# Mutating a nanobody against a Catenibacterium DNA-deoxyinosine glycosylase

The nanobody covers a patch of helices, loops and a short stretch of strand on DNA-deoxyinosine glycosylase from an unclassified Catenibacterium. Lysines, aspartates and a loop arginine share this surface with several nonpolar side chains. All structures and binding effects described here come from computation, not measurement.

Target sequence: MIEHPLEPIIDEQCEVLILGSFPSVKSRKISFYYGHPQNRFWKIIGTITQTDYETIEDKKKMLLEHHIAIWDIIHSCTITGSSDASIKDVVPNDIKTLIQGTNIKRIYCNGGTSLKLYKKYQEKETGIKAILLPSSSPANARYRLSDLVDIWKKKLTL

Starting nanobody: QVQLQESGGGLVQPGGSLRLSCAASGDISDIDDMGWYRQSPGKQRELVATIFTDGIIYHVYSVKGRFTISRENAKNAWYLQMNSLKPEDTGVYYCHAADYDMRFSWGQGTQVTVSS

Predicted starting complex, target first:
């Protein structure tokens, strides 16, 4: 049983929430979201917002300046490595409480596993249907970075 | 778990049109996105177009304005209308579907040849 070690990145001005399933081994080791060098999350957001993201502080600033919050669906689970397919014994985070006091009206799931978990544990409580983002993970070899940027920009548009 | 069957490929002159069809059967309940890839001679397979279950459509830049992906939910089918075809569009076209667990289903491929 592994507990989610990261605080959400959020403030009262956030309008959009992007959710993953559970942080990877690398992300847990460096204590920051999407820490695997080949994960394209930061490159995608940085390209869409035309914003620098070199440091952890730059990444937090980039998200909050664009009113983007991030967290994950799972509070604790049994997992082998970083494999989404190995996830068992899920205790979900409390997304409903997280978004109280914010401007969040749109929720996105980074990858299909995240969307499946959101529908199972969160959708009834939040009353918000989440929008799928094709996974930023390097395991999603179907999409080149430029394809993901275009798709995410179109789906994230206001 | 999902089986895909393409049709509609063939030989066409530059500037011509073709319509590809993909029919899905089996367990389609978990399909997340569906679309078309192509493989040109000597190149890697590349994305052409995708349609998501939320109705969002994406076409790669090289085909935007010429190709149109569409879906017919009642038949569990999706289509690629290819207009203004160029010799560069020659290749084997594959329909694909992906589920929430990133399991991919592929058709067997249909040849599209654009030649004068």
């Amino acid at each position: 049983m592994i507990e989610h070690p990261l605080e959400p990145i959020i403030d009262e001005q956030c309008e959009v929430l992007i959710l993953g399933s559970f942080p990877s081994v690398k992300s847990r080791k460096i204590s920051f979201y999407y820490g695997h060098p080949q994960n394209r999350f930061w490159k995608i957001i940085g390209t869409i917002t035309q914003t620098d993201y070199e440091t952890i502080e730059d990444k937090k600033k980039m998200l909050l300046e664009h009113h983007i919050a991030i967290w994950d669906i799972i509070h604790s689970c049994t997992i082998t490595g970083s494999s989404d397919a190995s996830i068992k014994d899920v205790v979900p985070n409390d997304i409903k409480t997280l978004i109280q006091g914010t401007n969040i009206k749109r929720i996105y799931c980074n990858g299909g596993t995240s969307l499946k978990l959101y529908k199972k544990y969160q959708e009834k409580e939040t009353g918000i249907k989440a929008i799928l983002l094709p996974s930023s993970s390097p395991a999603n070899a179907r999409y080149r970075l430029s394809d993901l940027v275009d798709i995410w920009k179109k789906k994230l548009t206001l | 778990q999902v089986q895909l069957q393409e049709s509609g490929g063939g030989l066409v002159q530059p500037g011509g049109s073709l319509r590809l069809s993909c029919a899905a059967s089996g367990d389609i309940s978990d399909i997340d996105d569906m679309g078309w890839y192509r493989q040109s001679p000597g190149k890697q397979r590349e994305l052409v177009a995708t349609i998501f279950t939320d109705g969002i459509i994406y076409h790669v830049y090289s085909v935007k304005g010429r190709f149109t992906i569409s879906r017919e939910n009642a038949k569990n089918a999706w289509y690629l209308q290819m207009n203004s075809l160029k010799p560069e569009d020659t290749g084997v076209y594959y329909c694909h579907a992906a589920d929430y667990d990133m399991r991919f289903s592929w058709g067997q491929g249909t040849q599209v040849t654009v030649s004068s």

Numbering runs sequentially along each chain and follows no antibody scheme. At the start, CDR2 lies against the target helix bearing Asp147 to Lys155, and CDR3 reaches the helix bearing Gly112 to Lys119. CDR1, CDR3 and the framework meet around the target's Arg142. Each design is built on the current lead, initially the starting nanobody, and compared with it.

## Design 1: Tyr58→Glu

The binder's Tyr58, in CDR2, hydrogen-bonds to the target's Asp147 and Asp150 and rests against both and Ile151. With glutamate here, predicted binding is greatly reduced. No reliable pose emerges, but an acid would probably be repelled by the aspartates.

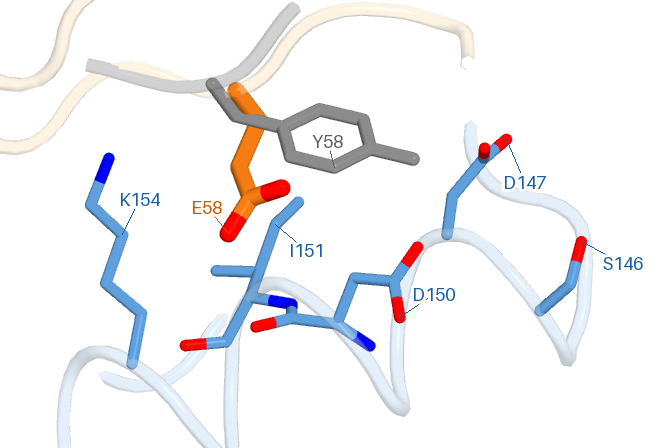
Tyr58→Glu laid onto the earlier pose, with the old side chain gray, the new one orange and target residues, including Asp147, Asp150 and Ile151, blue. These views use one predicted model apiece and draw its polar contacts as dashes; the discussion ignores those that don't recur across predictions.

## Design 2: Tyr58→Asp

Aspartate replaces the same tyrosine, which faces the target's Asp147, Asp150 and Ile151. The design comes out far behind in the prediction. Its placement is uncertain, and charge repulsion and loss of the ring are both plausible causes.

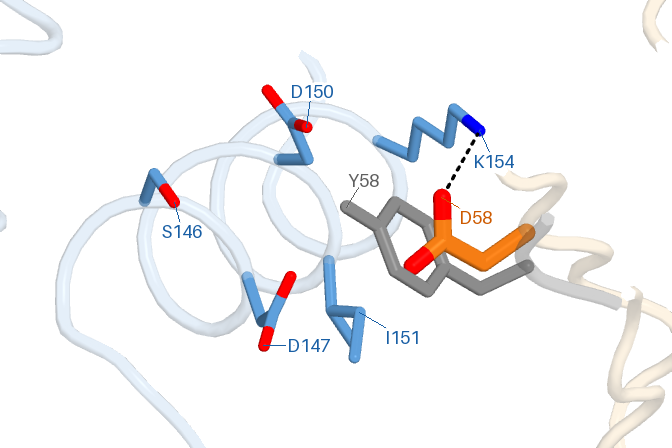
Tyr58→Asp beside the target's Asp147, Asp150 and Ile151.

## Design 3: Met102→Ile

Met102 in CDR3 leans on the target's loop residue Asn140. The isoleucine variant outperforms it in silico and becomes the current lead. Ile102 sits against the target's Gly112 and Lys116 instead. Elsewhere in the binder, His96 meets Arg142, Tyr100 gains a backbone hydrogen bond with Gly112, and Asp99 takes over Asp101's salt bridge to Lys116. The branched side chain may help seat CDR3 on this helix.

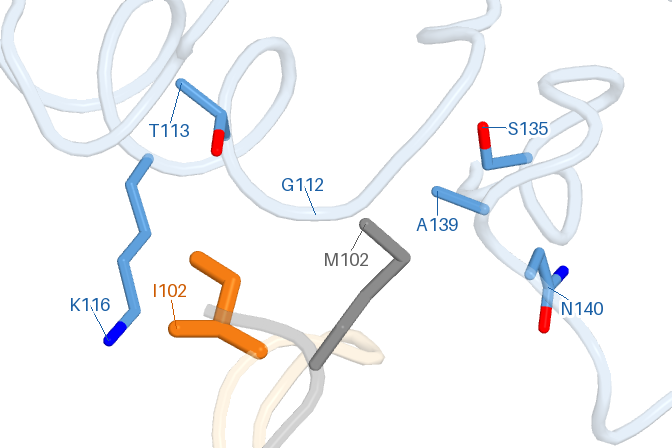
Met102→Ile with the target's Gly112, Lys116 and Asn140.

## Design 4: Phe52→Val

Phe52 in CDR2 nestles among the target's Pro134, Ile151 and Lys155. Valine is far inferior by the score. The complex cannot be modelled with confidence, though valine is likely too short to fill this largely nonpolar site.

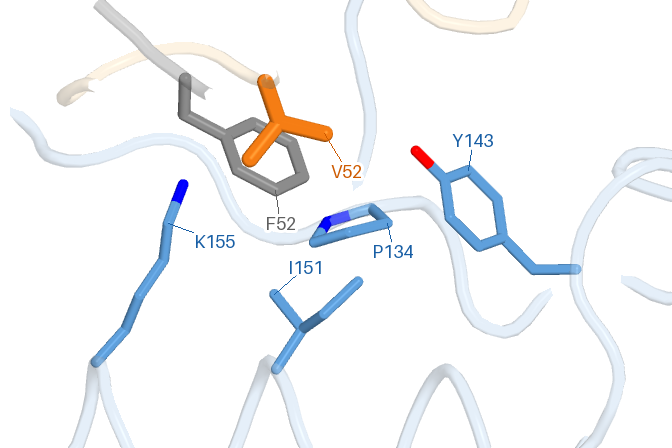
Phe52→Val near the target's Pro134, Ile151 and Lys155.

## Design 5: Asp101→Thr

In the current lead, Asp101 of CDR3 hydrogen-bonds to the target backbone at Gly112 and Ser135. Threonine is expected to reduce affinity. It only grazes the target's Thr113, and the binder loses contacts elsewhere, including Tyr58's hydrogen bond to Asp147. Gains such as a salt bridge from the binder's Asp30 to Lys116 apparently do not compensate, suggesting that aspartate helps anchor the loop.

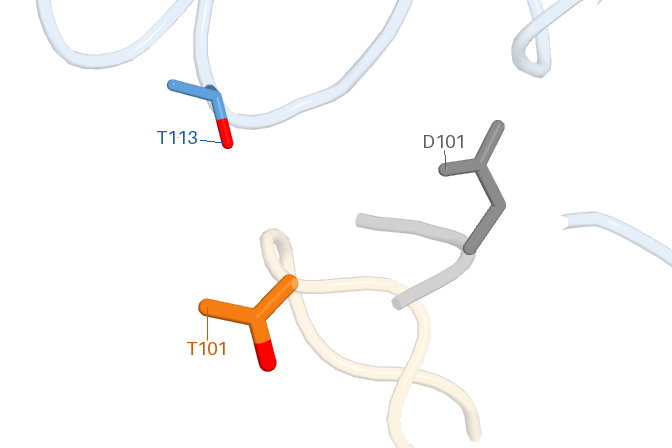
Asp101→Thr by the target's Thr113, with the old binder laid onto the new pose.

## Design 6: Ile102→Gly

Glycine removes the CDR3 side chain that contacts the target's Gly112 and Lys116. The design underperforms badly in silico and has no dependable pose. Lost packing and a more flexible loop could both contribute.

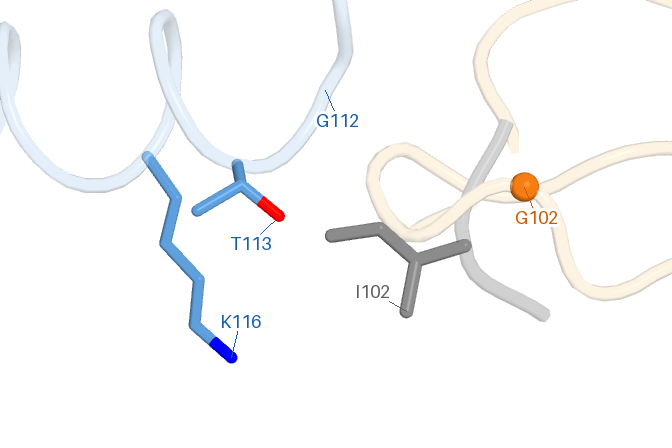
Ile102→Gly with the target's Gly112, Thr113 and Lys116.

## Design 7: Phe104→Glu

Phe104 in CDR3 lies against the target's Arg142. Glutamate comes out behind in the prediction, although it forms a salt bridge with that arginine. The binder's Asp33 already pairs with Arg142, so another acid may not repay the cost of shedding its water.

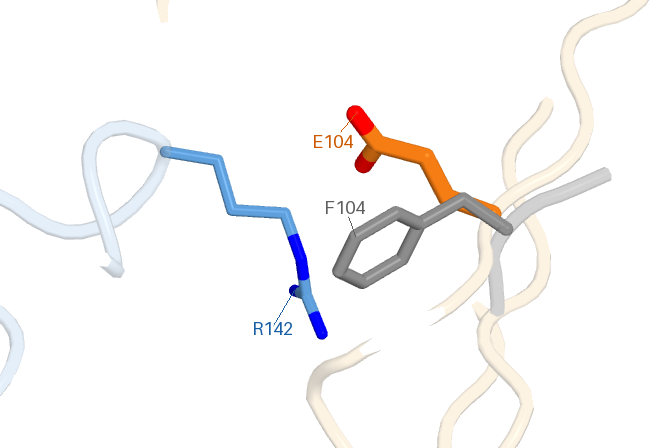
Phe104→Glu next to the target's Arg142.

## Design 8: Ile56→Arg

Ile56 in CDR2 rests along the target's Lys154 and Lys155. Arginine is expected to reduce affinity sharply. No trustworthy pose is available, but a positive charge probably sits poorly beside these lysines.

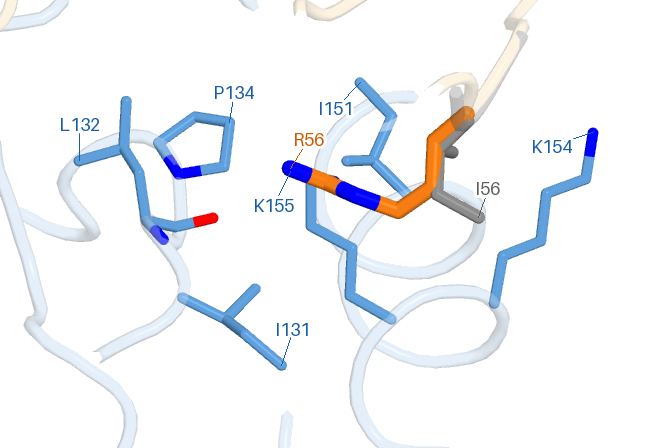
Ile56→Arg laid onto the earlier pose, near the target's Ile151, Lys154 and Lys155.

## Design 9: Tyr58→Val

The binder's Tyr58 now hydrogen-bonds to the target's Asp147 and still touches Asp150 and Ile151. Valine leaves the design far inferior by the score, with its pose unresolved. Because valine is neutral, repulsion alone cannot account for the results at this position. Tyrosine's ring, its hydroxyl or both seem to matter.

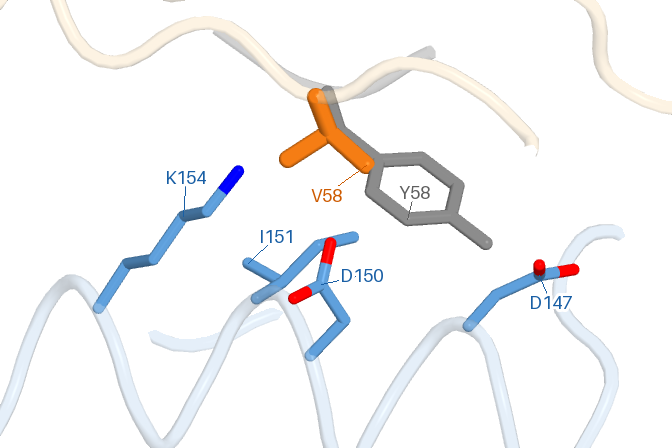
Tyr58→Val facing the target's Asp147, Asp150 and Ile151.

## Design 10: Phe52→Tyr

This mutation adds a hydroxyl to the CDR2 ring that contacts the target's Pro134, Ile151 and Lys155. Predicted binding is greatly reduced, and the binder cannot be placed reliably. Together with the valine result, this suggests a snug site that needs a ring but cannot accommodate a polar tip.

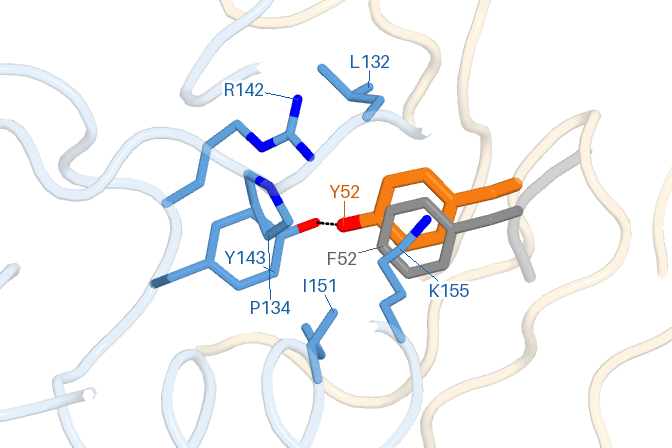
Phe52→Tyr among the target's Leu132, Pro134, Ile151 and Lys155.

## Design 11: Phe104→Ser

Serine replaces the CDR3 ring lying on the target's Arg142. The design comes out ahead in the prediction and is the new current lead. Ser104 hardly reaches Arg142, but the binder's framework Tyr37 gains a hydrogen bond to that arginine. The binder's Asp99, Tyr100 and Ile102 lose contacts with Lys116. A small neutral residue may let Arg142 settle among its other partners.

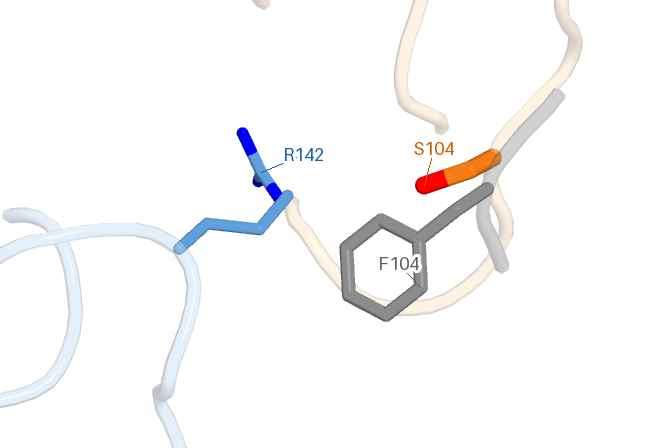
Phe104→Ser beside the target's Arg142.

## Design 12: Ile56→Ala

Alanine shortens the CDR2 side chain that spans the target's Lys154 and Lys155. It underperforms by a wide margin in silico. Ala56 reaches only Lys155, and the binder's Ile102 loses contact with Gly112. Considering arginine too, the position seems to need uncharged bulk against the lysines' hydrocarbon stems.

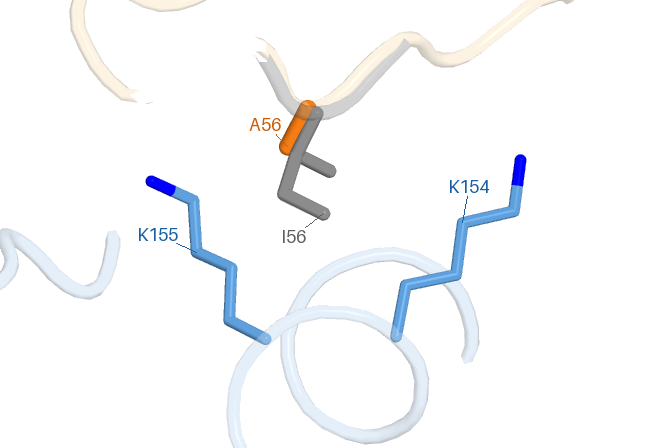
Ile56→Ala with the target's Lys154 and Lys155.

## Design 13: Asp33→Ile

Asp33 in CDR1 forms a salt bridge with the target's Arg142 and a hydrogen bond with Tyr143. With isoleucine, predicted binding is reduced. Ile33 touches the target's Leu132 in place of the binder's Asp32, and Tyr37 loses its hydrogen bond to Arg142. The nonpolar contact appears a poor trade for this polar network.

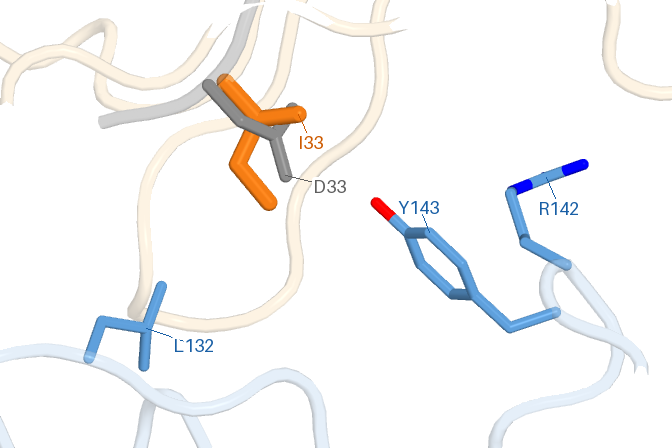
Asp33→Ile near the target's Leu132, Arg142 and Tyr143.

## Design 14: Ser104→Asp

Ser104 in CDR3 makes only glancing contact with the target's Arg142. Aspartate is inferior by the score. It forms a salt bridge to Arg142, while the binder's Asp33, Tyr37 and His96 lose interactions with that residue. As with glutamate, an acid here seems to compete for an arginine that already has partners.

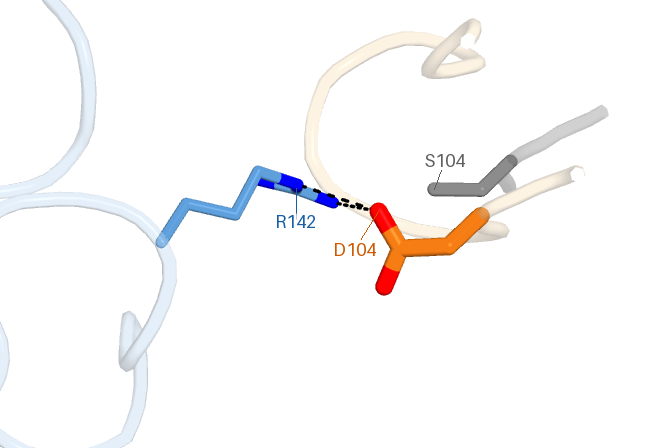
Ser104→Asp next to the target's Arg142.

## Design 15: Ile57→Gln/His96→Trp/Tyr100→Ser

Ile57 in CDR2 hydrogen-bonds through its backbone to the target's Lys154. In CDR3, His96 touches the target's Arg142, while Tyr100 lies on Gly112, Leu115 and Lys119 and hydrogen-bonds to Gly112 and Lys119. Together the mutations are expected to enhance affinity greatly, and all three pass into the current lead.

Gln57 keeps the backbone bond, Trp96 lies against Arg142, and Ser100 exchanges the helix contacts for a backbone hydrogen bond to Arg142. The binder's Asp30 and Thr50 gain contacts with Lys116 and Tyr143, respectively, and Tyr37's bond shifts to the Arg142 backbone. Its Asp101 loses the bond to Ser135, and Ile102 leaves Gly112. Tryptophan's broad ring may suit the arginine's flat, charged group, but no single mutation can be credited.

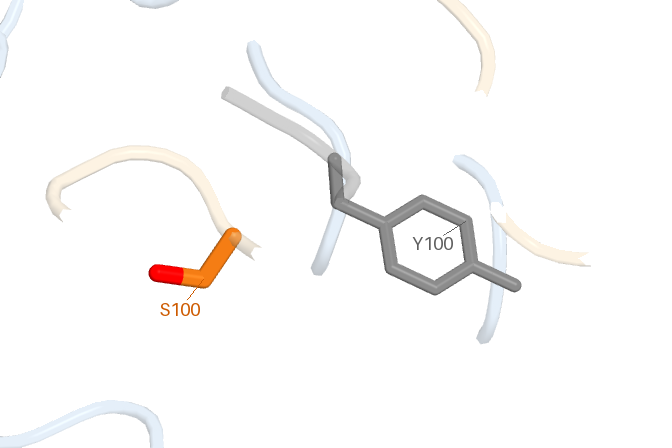
Tyr100→Ser with the old binder laid onto the new pose and no target residue near enough to draw.

## Design 16: Tyr58→Glu/Trp96→His/Ser100→Phe

The binder's Tyr58 contacts the target's Asp147, Asp150 and Ile151, while Trp96 and Ser100 both engage Arg142. This combination falls far behind in the prediction and yields no credible pose. Tyr58→Glu was very costly alone and could be enough to explain this, leaving the other mutations' effects unknown.

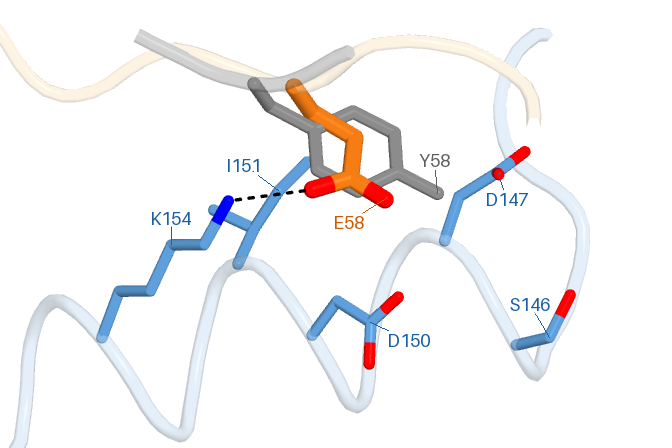
Tyr58→Glu with the target's Asp147, Asp150 and Ile151.

## Design 17: Ala98→Glu

Ala98 in CDR3 just brushes the target's Arg142. Glutamate strongly underperforms in silico. Glu98 presses against Arg142 and forms a salt bridge, and the binder's Ser100 and Asp101 gain contacts with Lys116. However, Ser100 loses its bond to Arg142, Asp30 leaves Lys116, and Thr50 leaves Tyr143. The extra acid may disturb the arrangement around the arginine, although the contacts do not explain the size of the drop.

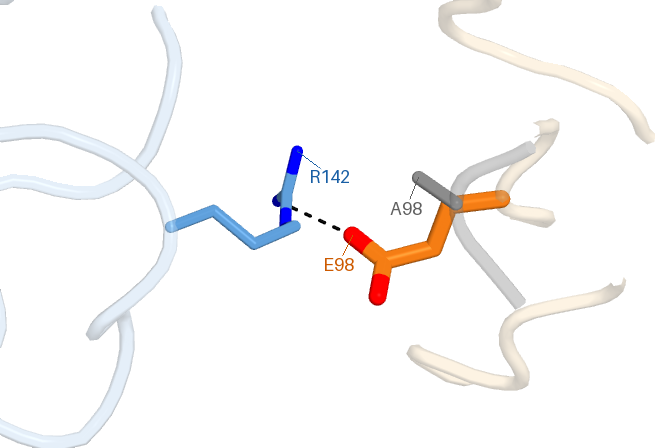
Ala98→Glu beside the target's Arg142.

## The final design

Design 15 is the best overall, with predicted binding greatly improved over the start and a confidently modelled interface. It carries Ile57→Gln/His96→Trp/Tyr100→Ser/Met102→Ile/Phe104→Ser.

Final sequence: QVQLQESGGGLVQPGGSLRLSCAASGDISDIDDMGWYRQSPGKQRELVATIFTDGIQYHVYSVKGRFTISRENAKNAWYLQMNSLKPEDTGVYYCWAADSDIRSSWGQGTQVTVSS

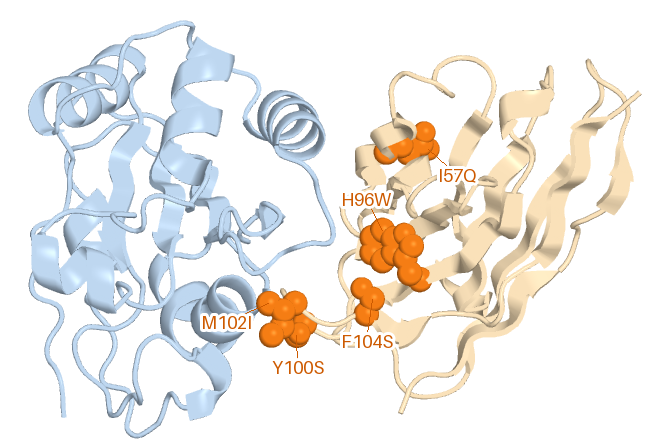
The whole final complex, with the target pale blue, the binder pale orange and side chains that differ from the start as orange spheres.

## What this target wants from a binder

Along the target's Asp147 to Lys155, the predictions favor keeping the binder's CDR2 anchors: phenylalanine at 52 by Pro134 and Ile151, a bulky aliphatic residue at 56 across the lysines, and tyrosine at 58 against the aspartates. Every replacement tried at these positions carries a large predicted cost.

Around the target's Arg142, the predictions favor the binder's Asp33 as the salt-bridge partner, supported by Tyr37 and small neutral residues at 98 and 104. In the final model, Ser104 hydrogen-bonds to the arginine. Gln57, Trp96 and Ser100 are favored as a set. CDR3 also does best with aspartate at 101, bonded to the target's Gly112 backbone, and isoleucine at 102, which ends up against Ala139.

The predictions argue against shrinking or charging the CDR2 anchors, adding a hydroxyl at 52, or placing glycine at 102. They also disfavor acids at 98 and 104, even though each one tried forms a salt bridge with Arg142.